# A nanobody against the U-box domain of rice Prp19

An isoleucine in a loop near the start of the target chain was the landmark of this site: every CDR of the starting nanobody reached it. The target was the U-box domain of pre-mRNA-processing factor 19 (Prp19) from Oryza sativa subsp. japonica.

Target sequence: MICAISGEVPDEPVVSKKSGLLFERRLVERYIEDHGKCPVTKEELTMDDIVAVKTNKVVKPRQLQAASIP

Starting nanobody: QLQLVETGGGLVKPGGSLRLSCVVSGFSVYDYFMAWVRQAPGKELEWVSTISSFFGLIYYEDSVRGRFTISTDNAKNTLYLQMSSLKPEDTAVYYCARAPAGYHRNVDEFGPWGQGTQVTVSS

Backbone model:
Amino acid sequence: MICAISGEVPDEPVVSKKSGLLFERRLVERYIEDHGKCPVTKEELTMDDIVAVKTNKVVKPRQLQAASIP
Amino acid sequence: QLQLVETGGGLVKPGGSLRLSCVVSGFSVYDYFMAWVRQAPGKELEWVSTISSFFGLIYYEDSVRGRFTISTDNAKNTLYLQMSSLKPEDTAVYYCARAPAGYHRNVDEFGPWGQGTQVTVSS
Repeated sequence: MICAISGEVPDEPVVSKKSGLLFERRLVERYIEDHGKCPVTKEELTMDDIVAVKTNKVVKPRQLQAASIP
Repeated sequence: QLQLVETGGGLVKPGGSLRLSCVVSGFSVYDYFMAWVRQAPGKELEWVSTISSFFGLIYYEDSVRGRFTISTDNAKNTLYLQMSSLKPEDTAVYYCARAPAGYHRNVDEFGPWGQGTQVTVSS
């Protein structure tokens, strides 16, 4: 699961409904804000075309008891 | 009209340094992935380095990491390659090119291209 812009696993994955490409949200969002286009296909793109991908990444902490969460 | 023009090549001794420049017109280097690619005598094109100034992303081929530095001057619309600790195997024609978005080492989809500048590293 690799961002089409950075080639790295995204921290906050999103997918374009127009292209099916996976992105890091902050990267694609910034490009859309400045250009109104997909950074890969160069076709028009808005944030309405972007869908968050729910990741089932379970952060397996090394015991977070010291920072107990209410 | 898109145009990329490389300069700064030349003859340099091993261990020396050289800075290549690529002046771009027709599009903004800030807005695209820009790359350096080289072709040694008798060899295929070899990707060297890519930068996206917009995204703040920089990539290097392993053999040049730590010796070469890619950068841009967005006000001059210019791409640079600072080469240090040069070796005879760095001898090649160096091209600048626009690259596809993302991390791509396969140069088949690169373009437009500059004309190239010769770098020769020899005693």

Numbering runs sequentially along each chain and follows no antibody scheme. All structures and outcomes were computed rather than measured, with each change judged by how a structure prediction rated the interface.

That isoleucine, target I5, lay against binder F33, F55 and L57 and formed a backbone hydrogen bond with binder G102. Nearby, binder F54 rested on the target helix bearing R30, Y31, D34 and H35. The starting nanobody served as the first running best.

## Design 1: R105K

Exchanging arginine for lysine in CDR3 left predicted binding unchanged. Neither side chain held a steady contact with the target, and the positive charge was preserved, so there was probably little for the interface to register. The change was not kept.

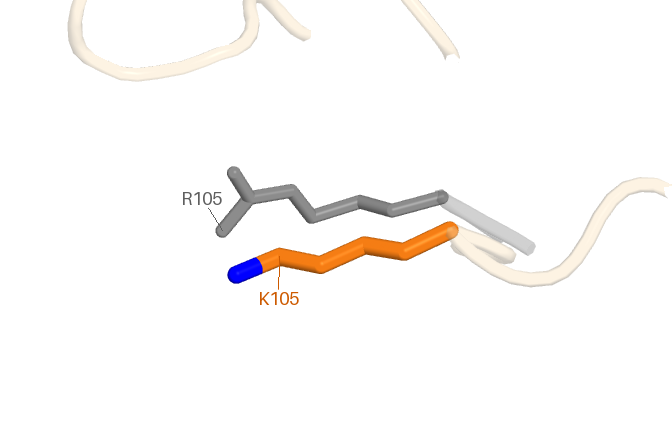
R105K is shown with the old side chain gray and the new one orange; target residues, blue in the close-ups, are too distant to appear here. The close-ups each come from a single predicted structure, whose polar contacts are dashed; only those that persist from model to model count as bonds in the text.

## Design 2: F55M

With methionine at this CDR2 position, the modelled interaction became much weaker. Binder F55 had nestled among target I5, L27, Y31 and P39, a hydrophobic patch spanning loops and helix, whereas the variant could not be placed reliably. Methionine is also nonpolar, which suggests that the patch favored the broad, rigid ring over a flexible chain. F55 stayed.

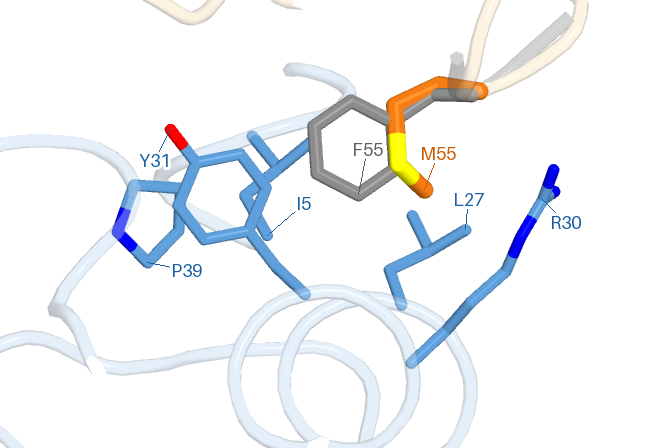
F55M, overlaid on the earlier pose, with target I5, L27, R30, Y31 and P39.

## Design 3: S28T

Adding a methyl group to this CDR1 serine was predicted to be harmless. Neither residue engaged the target steadily. Elsewhere, the hydrogen bonds from binder D31 to target H35 and from binder G102 to target I5 disappeared, as did the contact of binder Y32 with target K42. The contacts did not explain why these losses carried no apparent cost. The starting nanobody remained the running best.

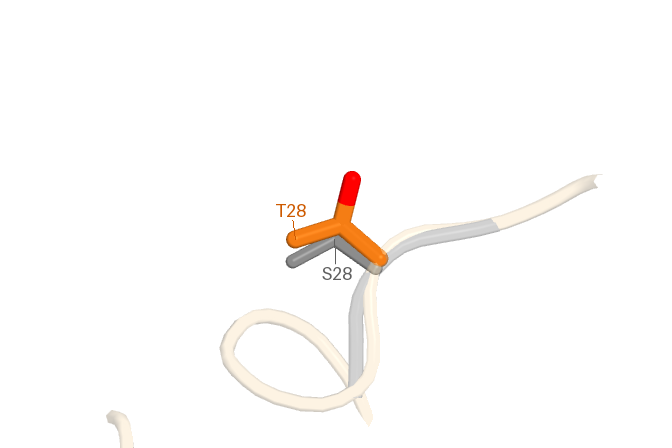
S28T, with the old binder overlaid on the new pose and no target residue near enough to draw.

## Design 4: Y103H

Replacing this CDR3 tyrosine with histidine was predicted to improve binding greatly. The tyrosine had only grazed target I5 and S6, and the histidine made no lasting contact. Binder D31 also lost its hydrogen bond to target H35, while binder Y32 and F55 parted from target K42 and P39, respectively.

The contacts therefore did not account for the gain, although a smaller, more polar ring may have let CDR3 settle more comfortably. This design became the running best, and Y103H was carried forward.

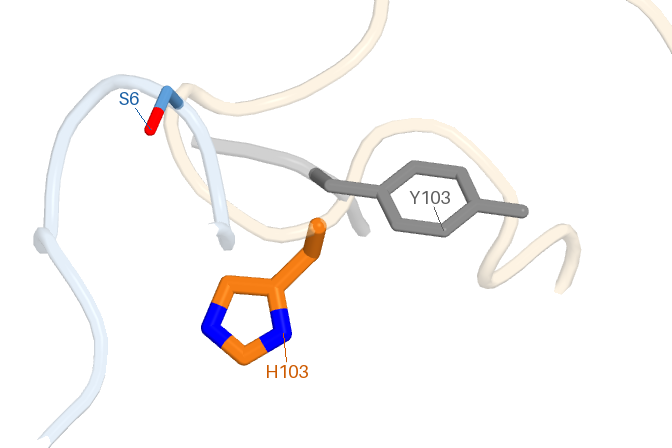
Y103H beside target S6.

## Design 5: F55R

Predicted binding was sharply reduced by arginine at position 55. In the running best, the phenylalanine lay against target I5, L27 and Y31; with arginine, no dependable arrangement of the complex emerged. Burying a charged group among these side chains would probably be costly, on top of losing the ring. The change was discarded.

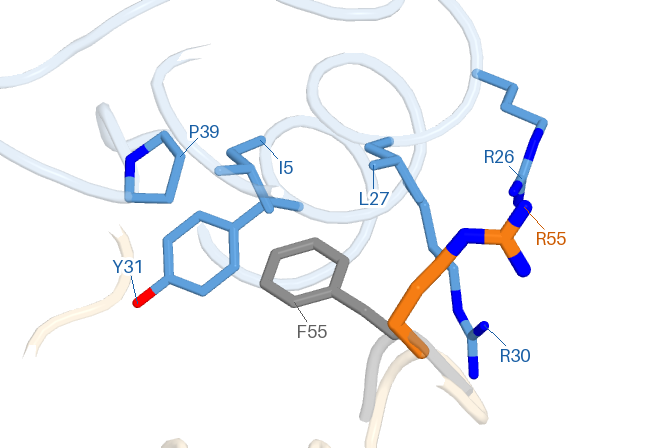
F55R, overlaid on the earlier pose, with target I5, R26, L27, R30, Y31 and P39.

## Design 6: F33V

Shrinking this CDR1 phenylalanine to valine was predicted to be very harmful. Binder F33 had pressed against target I5, and the variant's position on the target was uncertain. Valine keeps the hydrophobic character but has much less reach, so it may have left the isoleucine poorly covered. The running best retained F33.

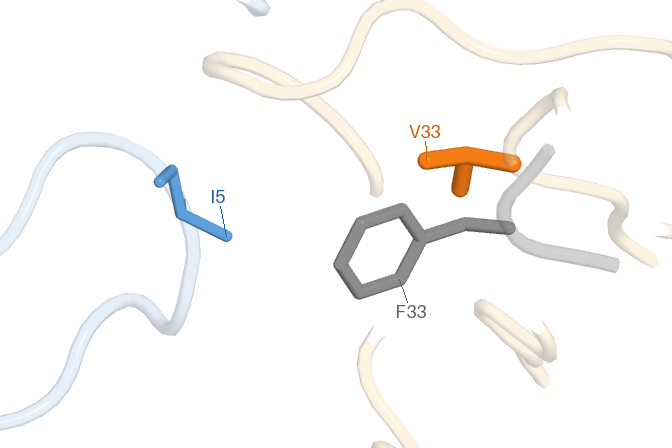
F33V next to target I5.

## Design 7: G102V

The modelled interaction weakened greatly when this CDR3 glycine became valine. In the running best, G102 formed backbone-to-backbone hydrogen bonds with target A4 and I5. Valine instead leaned on A4 without those bonds, and the nanobody shifted on the target. A side chain that branches right beside the backbone restricts its shape, and here it plausibly kept the loops from pairing. The change was dropped.

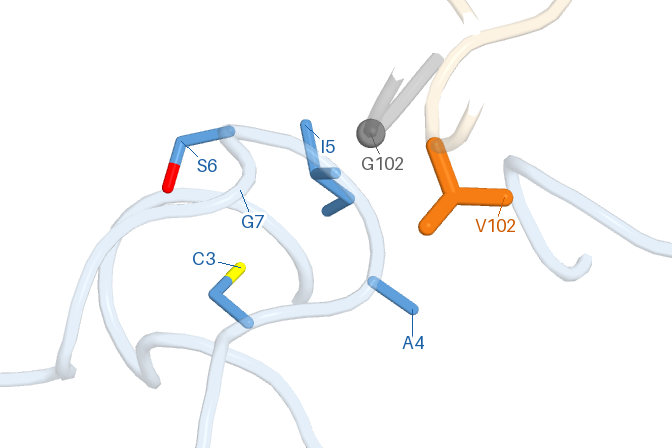
G102V alongside the target loop from C3 to G7.

## Design 8: A101L

Leucine in place of the neighboring CDR3 alanine was predicted to be helpful. In the running best, A101 only brushed target A4 and I5, whereas the longer leucine made hydrophobic contact with I5 and P39. It probably filled nonpolar space that a methyl group could not reach.

Polar contacts rearranged too. Binder H104 gained a hydrogen bond to the backbone of target S6 as binder Y59 lost its own, and binder R105 formed a salt bridge with target E8. These shifts may have contributed to the gain. The design became the running best, carrying both Y103H and A101L.

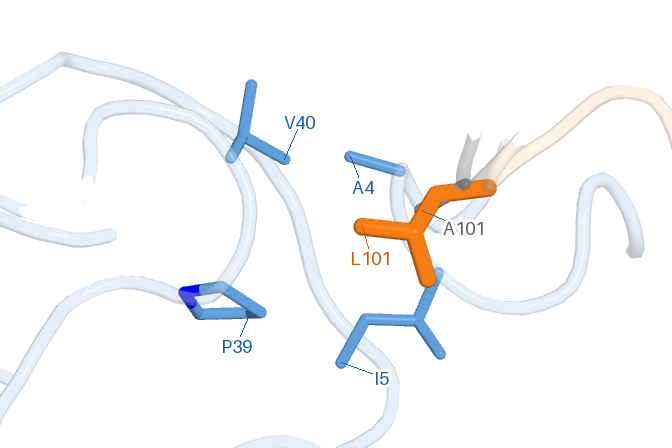
A101L with target A4, I5, P39 and V40.

## Design 9: Y59Q

Changing this CDR2 tyrosine to glutamine was predicted to impair binding. The ring had rested against target E8, and glutamine replaced that contact with a hydrogen bond to the same residue. Meanwhile, binder H104 gained a bond to the backbone of target I5, and binder G102 lost its bond to target A4. A hydrogen bond that competes with water may have been poor compensation for the ring's surface and the disturbed backbone pairing. Y59 was retained.

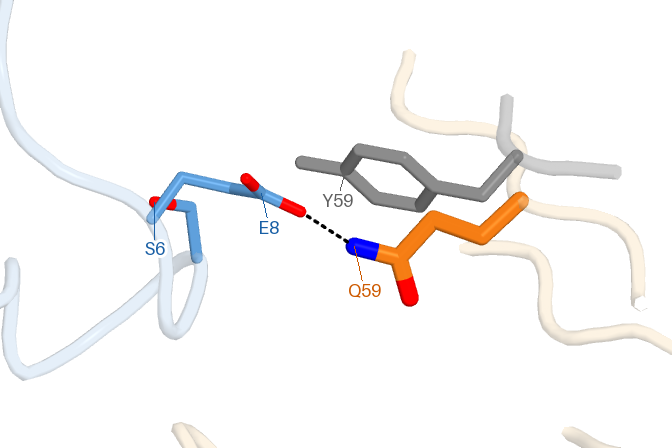
Y59Q near target S6 and E8.

## Design 10: L57Y

A tyrosine at this CDR2 position made the modelled interaction far weaker. Binder L57 had fitted against target S6 and L27, but the variant yielded no trustworthy placement from which to read new contacts. A longer, rigid side chain with a polar tip may simply have been too much for a space that suited leucine. The running best stood.

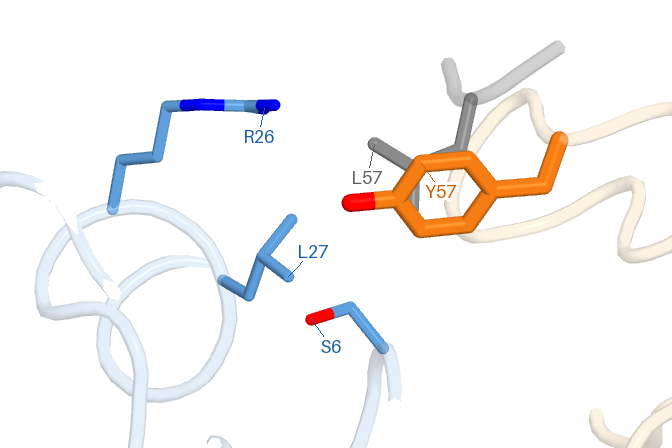
L57Y with target S6, R26 and L27.

## Design 11: F55Q

Glutamine at position 55 was predicted to impair binding severely. The ring that had met target I5, L27 and Y31 was gone, and the prediction no longer settled on a convincing complex. Since glutamine is neutral, charge alone could not explain the results here. Loss of the aromatic ring was what it shared with methionine and arginine, and it too was set aside.

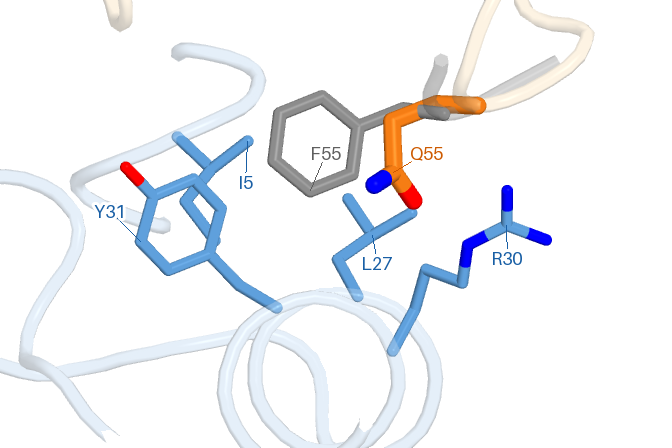
F55Q, overlaid on the earlier pose, with target I5, L27, R30 and Y31.

## Design 12: G102N

Predicted binding fell steeply with asparagine at position 102. Glycine's backbone bonds to target A4 and I5 gave way to a glancing contact with A4. Binder Y59 also left target E8 and regained its bond to the backbone of target S6. As with valine, the lost pairing between the loops seemed the likeliest cause, and the change was not kept.

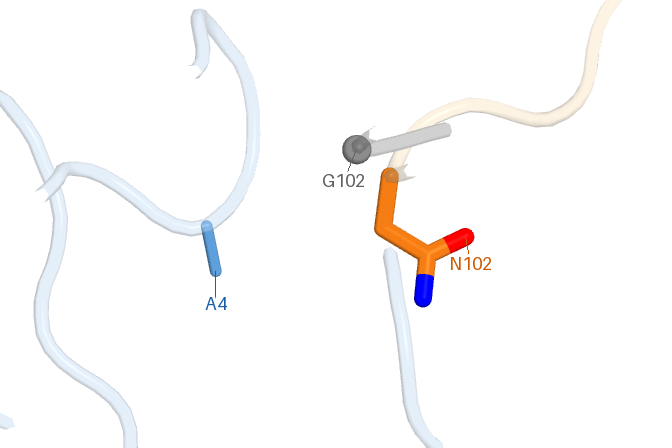
G102N beside target A4, with the old binder overlaid on the new pose.

## Design 13: Y30F

Removing the hydroxyl from this CDR1 tyrosine left the modelled interaction about as strong as before. Binder Y30 had formed a hydrogen bond with target R30, which phenylalanine only skimmed. That bond apparently added little, perhaps because water could satisfy the arginine equally well. The running best kept Y30.

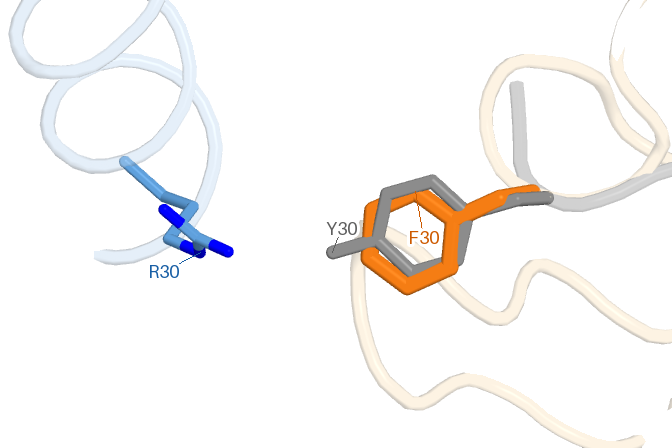
Binder change Y30F next to target R30.

## Design 14: G102K

Lysine at position 102 was predicted to be harmless. It preserved the backbone hydrogen bond with target I5 and, although the bond with A4 was lost, lay against target A4 and G7.

Glycine was thus not the only residue that suited this position. Valine and asparagine both branch near the backbone and both lost the I5 bond, while unbranched lysine may have found room without prying the loops apart. With no gain predicted, G102 stayed.

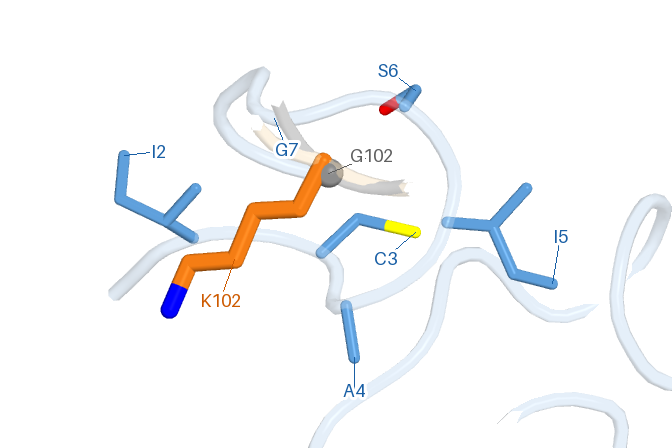
G102K alongside target residues I2 to G7.

## Design 15: F54V

Substituting valine for this CDR2 phenylalanine greatly reduced predicted binding. Binder F54 had spread across target R30, Y31, D34 and H35. Valine kept only the contact with Y31, together with a backbone hydrogen bond to R30.

The losses extended further: binder Y30 no longer bonded to target R30, binder Y59 left target E8, and binder G102 lost its bond to target A4. The large ring probably both covered the helix and steadied the nanobody's orientation. The change was rejected.

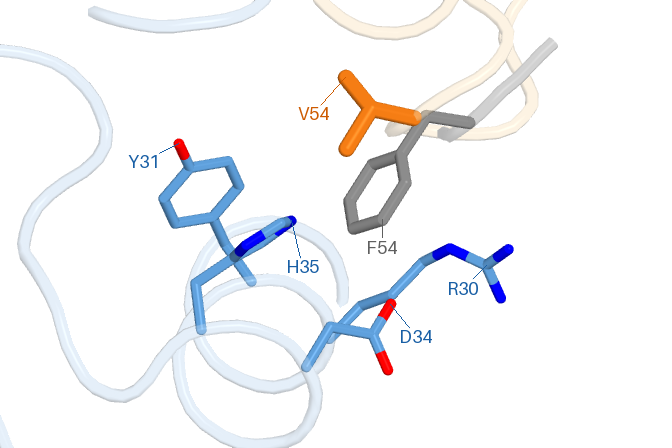
F54V with target R30, Y31, D34 and H35.

## Design 16: F55S

Serine at position 55 was predicted to be highly harmful. Without the phenylalanine against target I5, L27 and Y31, the nanobody again had no reliable placement. A small, polar side chain presumably left most of that hydrophobic surface uncovered. The running best did not change.

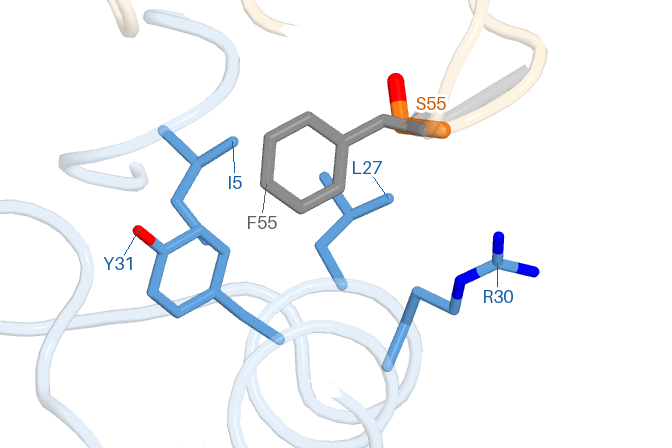
F55S, overlaid on the earlier pose, with target I5, L27, R30 and Y31.

## What this target wants from a binder

The best design overall was design 8, which combined Y103H and A101L. Its predicted binding was greatly improved over the start, and its interface was modelled with confidence.

Final sequence: QLQLVETGGGLVKPGGSLRLSCVVSGFSVYDYFMAWVRQAPGKELEWVSTISSFFGLIYYEDSVRGRFTISTDNAKNTLYLQMSSLKPEDTAVYYCARAPLGHHRNVDEFGPWGQGTQVTVSS

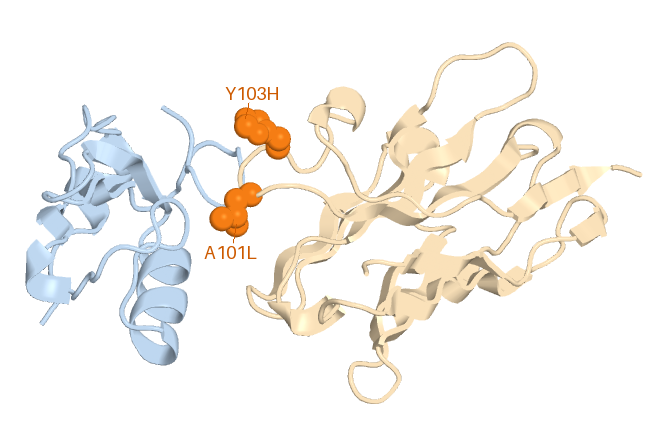
The whole final complex, with the target pale blue, the binder pale orange and the side chains from A101L and Y103H as orange spheres.

The predictions favored a close hydrophobic fit around target I5 and the adjacent helix. On the binder, this meant phenylalanine at 33 against I5, at 54 across the helix, and at 55 among I5, L27 and Y31. Leucine suited 57, beside target S6 and L27, and did better than alanine at 101, where it reached I5 and P39.

Along the target loop, the predictions favored a residue at binder position 102 that kept the backbone bond to I5, as glycine and lysine did. Histidine was preferred to tyrosine at 103, for reasons the contacts left open. Target E8 was met by the ring of binder Y59, a hydrogen bond from H104 and a salt bridge from R105, although the value of those polar contacts was not isolated. Conservative changes at binder positions 28 and 30 made little difference, as did one at 105 before its salt bridge had formed.

The predictions argued against shrinking binder F33 or F54 to valine, enlarging L57 to tyrosine, trading Y59 for glutamine, or placing valine or asparagine at 102. Most consistently, they disfavored giving up the ring of F55, whether for a flexible nonpolar, a charged or a polar side chain.